The target is an ester cyclase from Halobacteria.

Target sequence: MATEFEVTNKEVTQRIWDLIEDNDLDGLDEVLAEDVALRLPGQPEIRGIDGYKEYIRTYREAFPDTEIEVHDMFSDDDVVVTHFTWRATHEGEIEGIEATGNVVESPGMTLNRFENGKAVEDFNYWDNLDFFQQLGVMEPPTD

Starting nanobody, numbered sequentially along the chain: EVQLVESGGGVVQPGGSLRLSCVASRIEHDLKVVAWYRQTPGNQRDWLATIIKSMFQFYADSVKGRFTVSRDNAKNTVYLQMNSLRPEDTALYYCRDFKKDYWGQGTLVTVSS

Folding the sequences together gives this model.
């Protein structure tokens, strides 16, 4: 009797990271629920896959060389937690800040909750102060 | 082309308060990410506070708890509320916009008895 293929929540989580790094927004339809909740530190929740894609599109336009390094990934039941580092060069306007050319490197943690093989929640934790410091908005001006 | 204009500086006694304002010289220039700095003669400009849209406010340790940065969207104006002022707060205060890296000319704050 043939063994059925199963795709684990960890495998789907890795696919989400790969799609973001590849800037493949259409591919997210296969791994995100239509009503996915995107929660970002210090910001209002973004509800729905279209809003999720718009958030990613906006950041990938400002940071076209985005690299995401996954350090650790742990799963239990319907939850996967990822420890990652996001690295990119600030080459376009983001959050009202004109391109600086700065290289930014931001560690973070994401909790994804799954239903029926798709992420329904995407909870993110990172240091906003550190990110904006790297963009130079909290330092003496460089002359 | 666009200049920022600071106002609200003046002479105040220690323990007093002042509110500085930052506006763009052109009404169409929307102030979304603005930082406040101060400078004493012979020194570089020190960063004090940054407001990012209406979402985040960050402060240097030297002013945290005494200064508050805020934005009035209707007036397209960014404020720096300075409370519990000390003589060492005496400086020329500048605002800076990060969308196009514009600066103001500065407004003088003097804290003295």
């Amino acid at each position: 009797m043939a063994t059925e293929f199963e795709v684990t929540n960890k495998e789907v989580t890795q696919r989400i990271w790969d799609l973001i790094e590849d800037n493949d927004l259409d591919g997210l339809d296969e791994v995100l629920a239509e009503d996915v909740a995107l929660r970002l530190p210090g910001q209002p929740e973004i509800r729905g896959i279209d809003g999720y894609k718009e958030y990613i599109r906006t950041y990938r336009e400002a940071f076209p060389d985005t690299e995401i390094e996954v350090h650790d990934m742990f799963s239990d039941d319907d939850v996967v937690v990822t420890h990652f580092t996001w690295r990119a060069t600030h080459e376009g306007e983001i959050e009202g800040i004109e391109a600086t050319g700065n290289v930014v490197e931001s560690p973070g943690m994401t909790l994804n909750r799954f239903e029926n093989g798709k992420a329904v929640e995407d909870f993110n934790y990172w240091d906003n102060l550190d990110f904006f410091q790297q963009l130079g908005v909290m330092e003496p001006p460089t002359d | 082309e666009v200049q920022l204009v600071e106002s609200g500086g003046g002479v105040v006694q220690p323990g007093g308060s002042l509110r500085l304002s930052c506006v763009a010289s052109r009404i169409e220039h929307d102030l979304k990410v603005v930082a406040w700095y101060r400078q004493t003669p012979g020194n570089q400009r020190d960063w004090l506070a940054t407001i990012i849209k209406s979402m985040f406010q960050f402060y240097a340790d030297s002013v945290k708890g005494r200064f508050t940065v805020s934005r009035d969207n209707a007036k397209n104006t960014v404020y720096l509320q300075m409370n519990s002022l000390r003589p060492e707060d005496t400086a020329l205060y500048y605002c800076r916009d990060f969308k196009k890296d514009y600066w103001g000319q500065g407004t003088l704050v003097t804290v003295s008895s």

Every structure and binding outcome here is a computed prediction, and nothing has been measured.

## Round 1

What happens when the binder changes Val33 to Ile, Ile52 to Arg, Phe56 to Tyr and Phe98 to Glu?

Prediction: The variant scores far below the starting design, our first reference. It cannot be placed reliably on the target. Charges replace side chains that touch the target's hydrophobic Phe132 and Val137, a plausible mismatch, although the four effects cannot be separated.

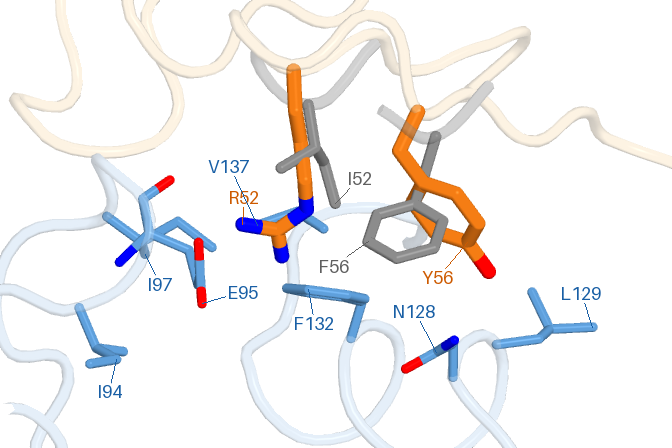
Phe56 to Tyr and Ile52 to Arg are overlaid on the reference pose, with old side chains gray, new ones orange and target residues, including Ile97 and Phe132, blue. Each close-up shows one of several predicted models, with close polar atoms joined by dashes; the text counts only contacts that most of the models share.

## Round 2

How do Ile52 to Leu, Phe56 to Ser, Phe58 to Ala and Phe98 to Asn fare together?

Prediction: They are predicted to weaken binding greatly, leaving no dependable pose. The three original rings cover target residues including Leu129, Phe132, Val137 and Met138. Small or polar replacements probably cannot bury that greasy surface.

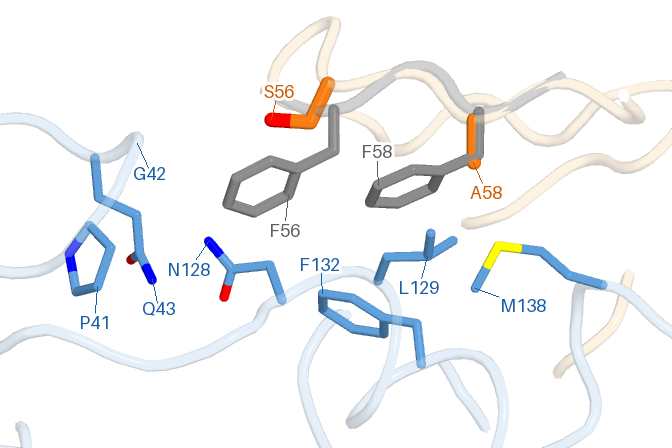
Phe56 to Ser and Phe58 to Ala are overlaid on the reference pose near target Asn128, Leu129 and Phe132.

## Round 3

What does Phe98 to Leu do alone?

Prediction: Computed binding is about the same. In the binder's CDR3 loop, Phe98 rests against target Val137, which leucine only grazes. Neighbouring contacts rearrange and may compensate, with binder Thr50 reaching target Met138 and binder Arg96 hydrogen bonding to the backbone of target Glu139. The reference keeps Phe98.

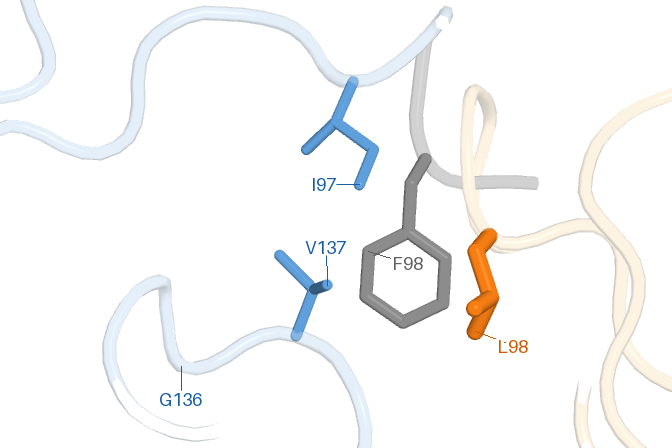
Phe98 to Leu is shown beside target Ile97 and Val137.

## Round 4

And Phe56 to Lys, in CDR2?

Prediction: This is a much poorer predicted binder, with no trustworthy pose. The original ring lies against target Gly42, Gln43, Asn128 and Phe132. A flexible, charged lysine seems unable to stand in for that broad nonpolar face.

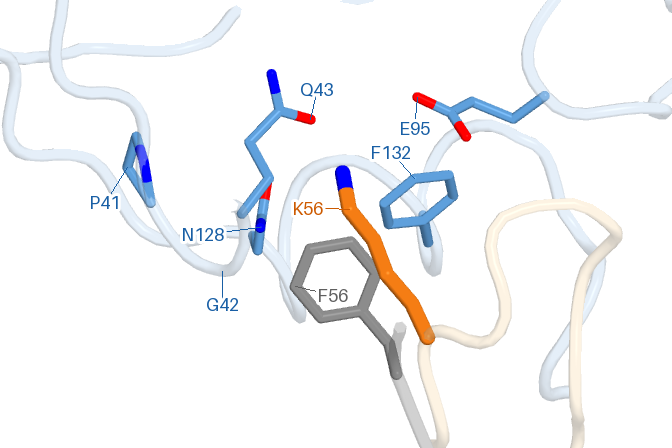
Phe56 to Lys appears with target Gln43, Asn128 and Phe132.

## Round 5

What is the effect of Val33 to Ile?

Prediction: Modelled binding is far weaker, and the binder's placement becomes uncertain. Val33, in CDR1, sits against the target loop at Gly96 and Ile97. Isoleucine adds just one carbon, which suggests a tight fit. This substitution could also be enough to explain round 1.

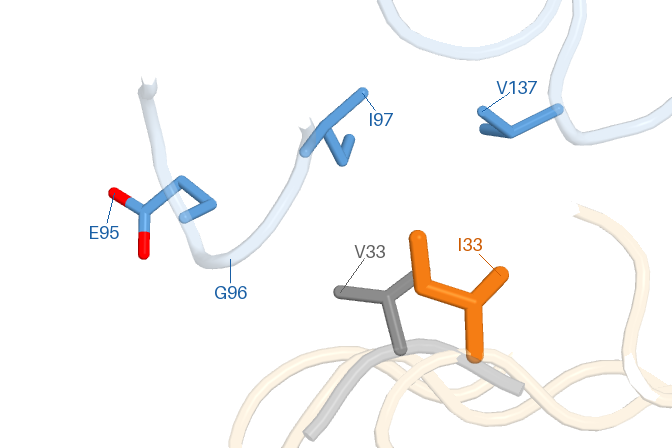
Val33 to Ile is drawn with target Gly96 and Ile97.

## Round 6

What comes of Thr50 to Ile, Phe58 to Val, Phe98 to Glu and Lys100 to Tyr?

Prediction: The combination scores far below the reference and yields no reliable complex. Valine may be too short to reproduce Phe58's contacts with target Asn128, Leu129, Phe132 and Met138, while glutamate would bring a charge beside target Val137. Neither is tested alone.

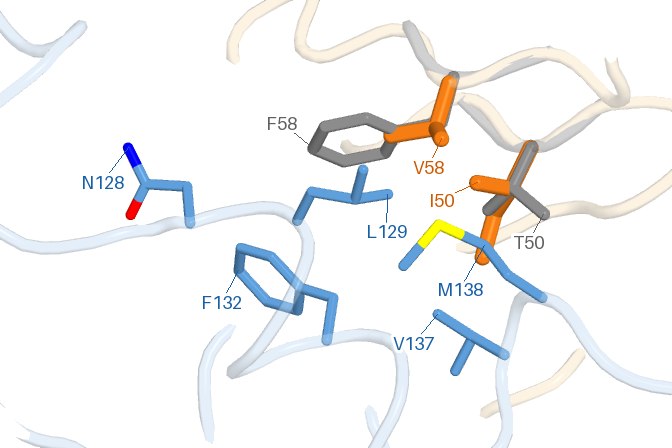
Phe58 to Val and Thr50 to Ile are overlaid on the reference pose near target Phe132, Val137 and Met138.

## Round 7

How about Lys53 to Leu, Met55 to Gly, Phe98 to Leu and Lys100 to Gly?

Prediction: Together they are predicted to weaken binding. Leu53 still touches target Glu95 but cannot form lysine's salt bridge. Gly55 and Leu98 lose steady contact with target Gln43 and Val137, respectively. New interactions with target Glu98, including a hydrogen bond from the Gly100 backbone, apparently fall short of repaying these losses.

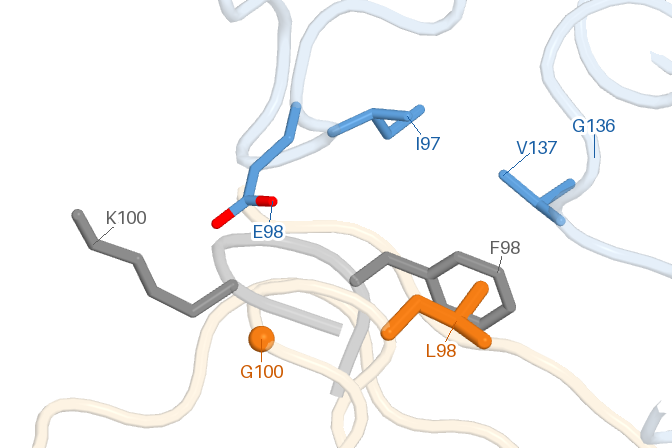
Phe98 to Leu and Lys100 to Gly appear with target Glu98 and Val137.

## Round 8

What follows from Lys99 to His?

Prediction: The variant scores about level with the reference, which stays. This CDR3 position gives up a salt bridge with target Glu93 and leans on target Glu98 instead, apparently an even trade.

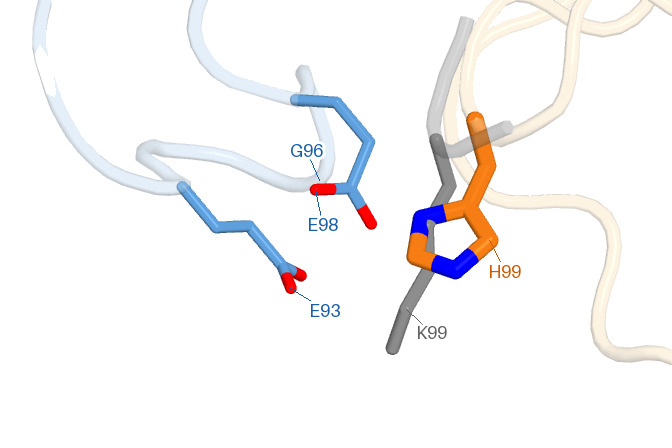
Lys99 to His is shown with target Glu93, Gly96 and Glu98.

## Round 9

How does Lys100 to Leu fare?

Prediction: Expected binding hardly changes, and the substitution is not kept. Lysine only brushes target Glu98, and leucine finds no lasting partner, so this side chain seems to contribute little.

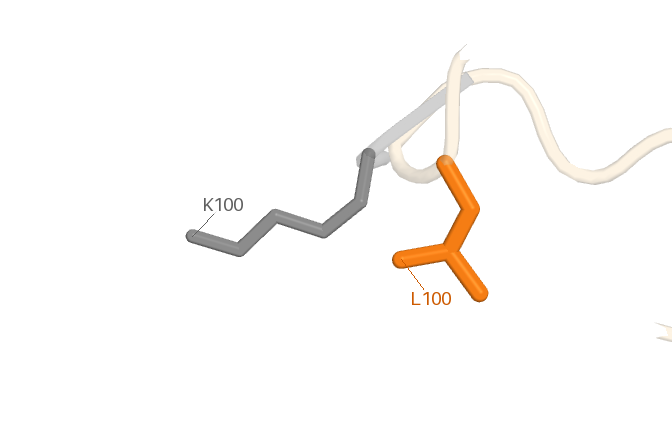
Lys100 to Leu is shown with the old binder overlaid on the new pose and no target residue close enough to draw.

## Round 10

What do Thr50 to Ile, Met55 to Val, Phe56 to Tyr and Phe98 to Trp do together?

Prediction: They give a comparable predicted binder, and the reference stands. Ile50 loses threonine's hydrogen bond to the target Val137 backbone but nestles against Val137 and Met138. Val55 and Trp98 retain their target partners, Gln43 and Val137. Tyr56 preserves most of the ring's packing and adds a hydrogen bond to target Gln43. Keeping nonpolar bulk may explain the tolerance.

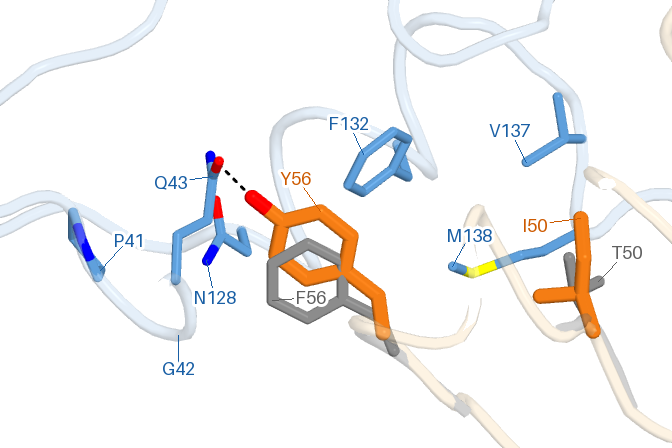
Phe56 to Tyr and Thr50 to Ile appear with target Gln43, Phe132, Val137 and Met138.

## Round 11

What about Thr50 to Ser?

Prediction: Computed binding is essentially unchanged, so Thr50 stays. Serine keeps the hydroxyl and its hydrogen bond to the backbone of target Val137. Packing against that residue disappears, suggesting that threonine's methyl group is dispensable.

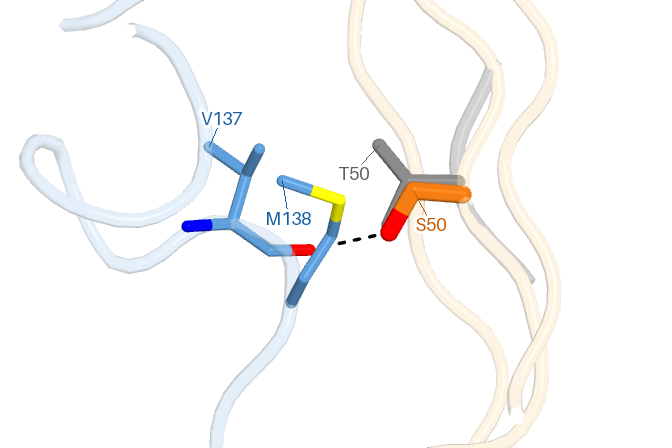
Thr50 to Ser is drawn beside target Val137 and Met138.

## Round 12

What happens with Lys99 to Gln?

Prediction: It is predicted to strengthen binding, and this variant becomes the reference. In place of the salt bridge with target Glu93, glutamine lies against target Ile97 and hydrogen bonds to the Glu98 backbone. A neutral amide may suit this loop because it makes a backbone bond that neither lysine nor histidine shows. Elsewhere, binder Thr50 gains contact with target Met138, while binder Val33 loses target Gly96 and Ile97.

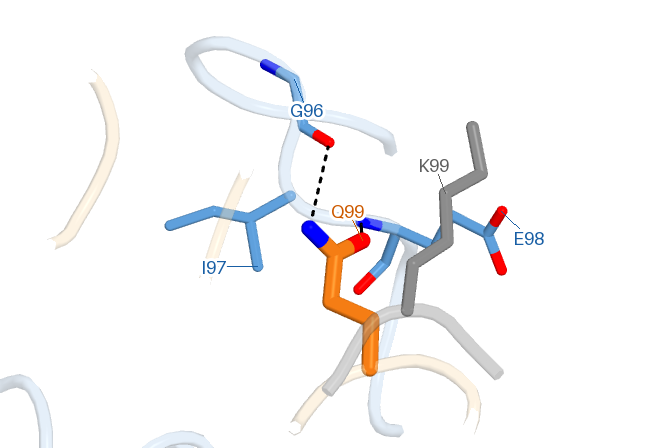
Lys99 to Gln is shown near target Ile97 and Glu98, with the old binder overlaid on the new pose.

## Round 13

With Gln99 in place, what does Phe56 to Ile do?

Prediction: Modelled binding is weaker. Isoleucine still touches target Gln43 and Phe132 but no longer reaches Asn128, and binder Met55 loses its contact with target Gln43. The smaller side chain probably fills this site less well in this setting.

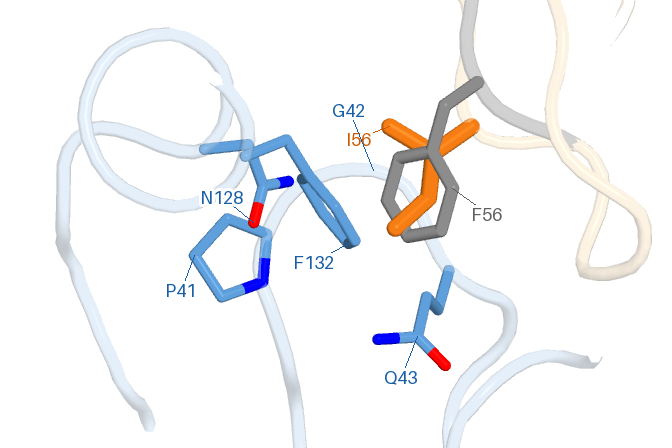
Phe56 to Ile appears with target Gln43, Asn128 and Phe132.

## Round 14

How do Val33 to Ile, Ile52 to Phe, Phe56 to Leu and Phe58 to Tyr fare?

Prediction: The result is a far poorer predicted binder, without a credible pose. Ile33 is already costly alone in round 5. A ring at position 52 might also crowd the space that isoleucine occupies among target Ile97, Phe132 and Met138.

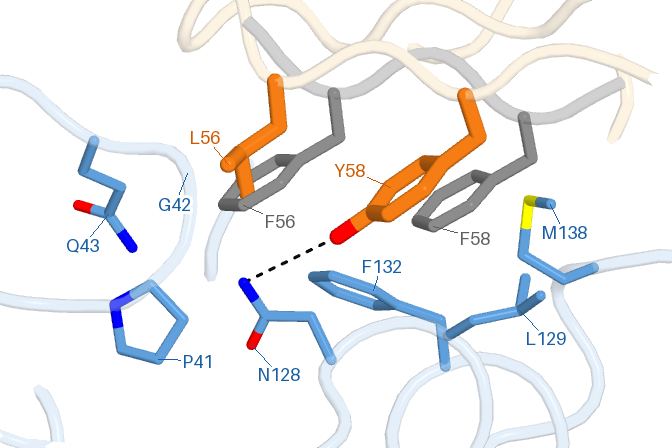
Phe56 to Leu and Phe58 to Tyr are drawn with target Gln43, Leu129 and Phe132.

## Round 15

What results from Ile52 to Phe, Phe56 to Trp, Phe58 to Trp and Lys100 to Val?

Prediction: The variant scores far below the reference and cannot be positioned with confidence. Three side chains that all touch target Phe132 grow at once, so crowding is plausible. Valine also cannot make the salt bridge that Lys100 forms with target Glu98 in this reference.

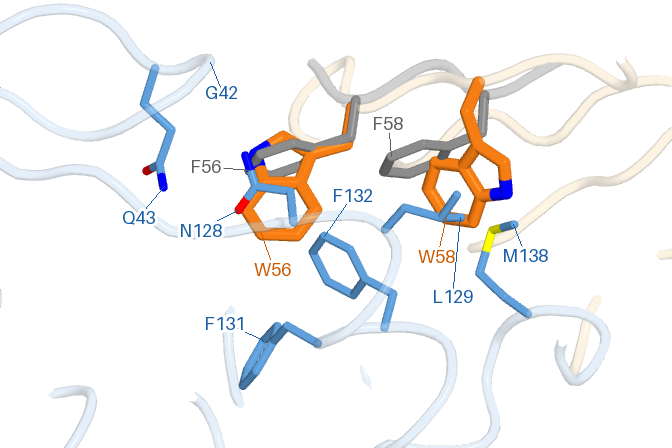
Phe56 to Trp and Phe58 to Trp are overlaid on the reference pose near target Asn128, Phe132 and Met138.

## Round 16

What comes of Ile52 to Gly, Phe56 to Ile, Phe98 to Leu and Lys100 to Tyr?

Prediction: This is a better predicted binder, and all four substitutions enter the reference. Gly52 gives up packing with target Ile97, Phe132 and Met138, but binder Val33 now reaches the first two. Ile56 touches target Gln43, Glu95, Asn128 and Phe132, a wider reach than in round 13. Leu98 holds on to target Val137 and Met138, while Tyr100 loses lysine's salt bridge and has no stable partner. Removing the side chain at 52 may let its neighbours settle closer, though no variant isolates that effect.

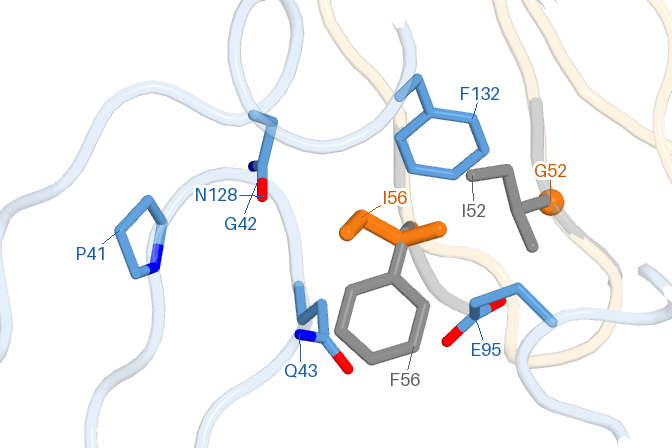
Phe56 to Ile and Ile52 to Gly appear near target Gln43, Glu95 and Phe132, with the old binder overlaid on the new pose.

## The resulting design

Which design is best overall?

The round 16 design, which also carries Lys99 to Gln, scores far above the start and has a confidently predicted interface.

Its sequence: EVQLVESGGGVVQPGGSLRLSCVASRIEHDLKVVAWYRQTPGNQRDWLATIGKSMIQFYADSVKGRFTVSRDNAKNTVYLQMNSLRPEDTALYYCRDLQYDYWGQGTLVTVSS

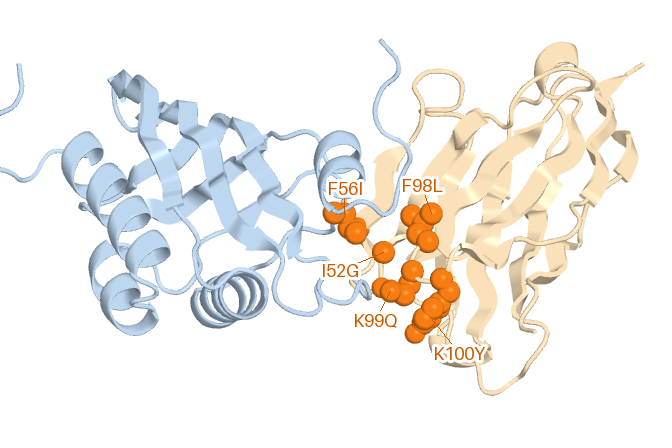
The whole final complex shows the target in pale blue and the binder in pale orange, with side chains that differ from the start as orange spheres.

## What does this target want from a binder?

The predictions favor nonpolar cover for target Leu129, Phe132, Val137 and Met138, supplied by binder Trp47, Ile56, Phe58 and Leu98. Position 98 accepts Phe or Leu. At 56, Phe is preferred to Ile as a lone change, and Ile is favored only alongside Gly52, Leu98 and Tyr100.

Around this patch, they favor polar partners for the target's acidic loops. Binder Lys53 pairs with target Glu93, binder Ser54 hydrogen bonds to target Glu95, and binder Tyr37 and Arg96 engage target Glu139. Binder Gln99, bonded to the target Glu98 backbone, is the only single substitution that improves predicted binding.

The clearest things to avoid are enlarging Val33 to Ile and putting lysine at 56. With less certainty, since the evidence comes from combinations, the predictions also disfavor shrinking Phe58, placing Glu or Asn at 98, and enlarging positions 52, 56 and 58 together.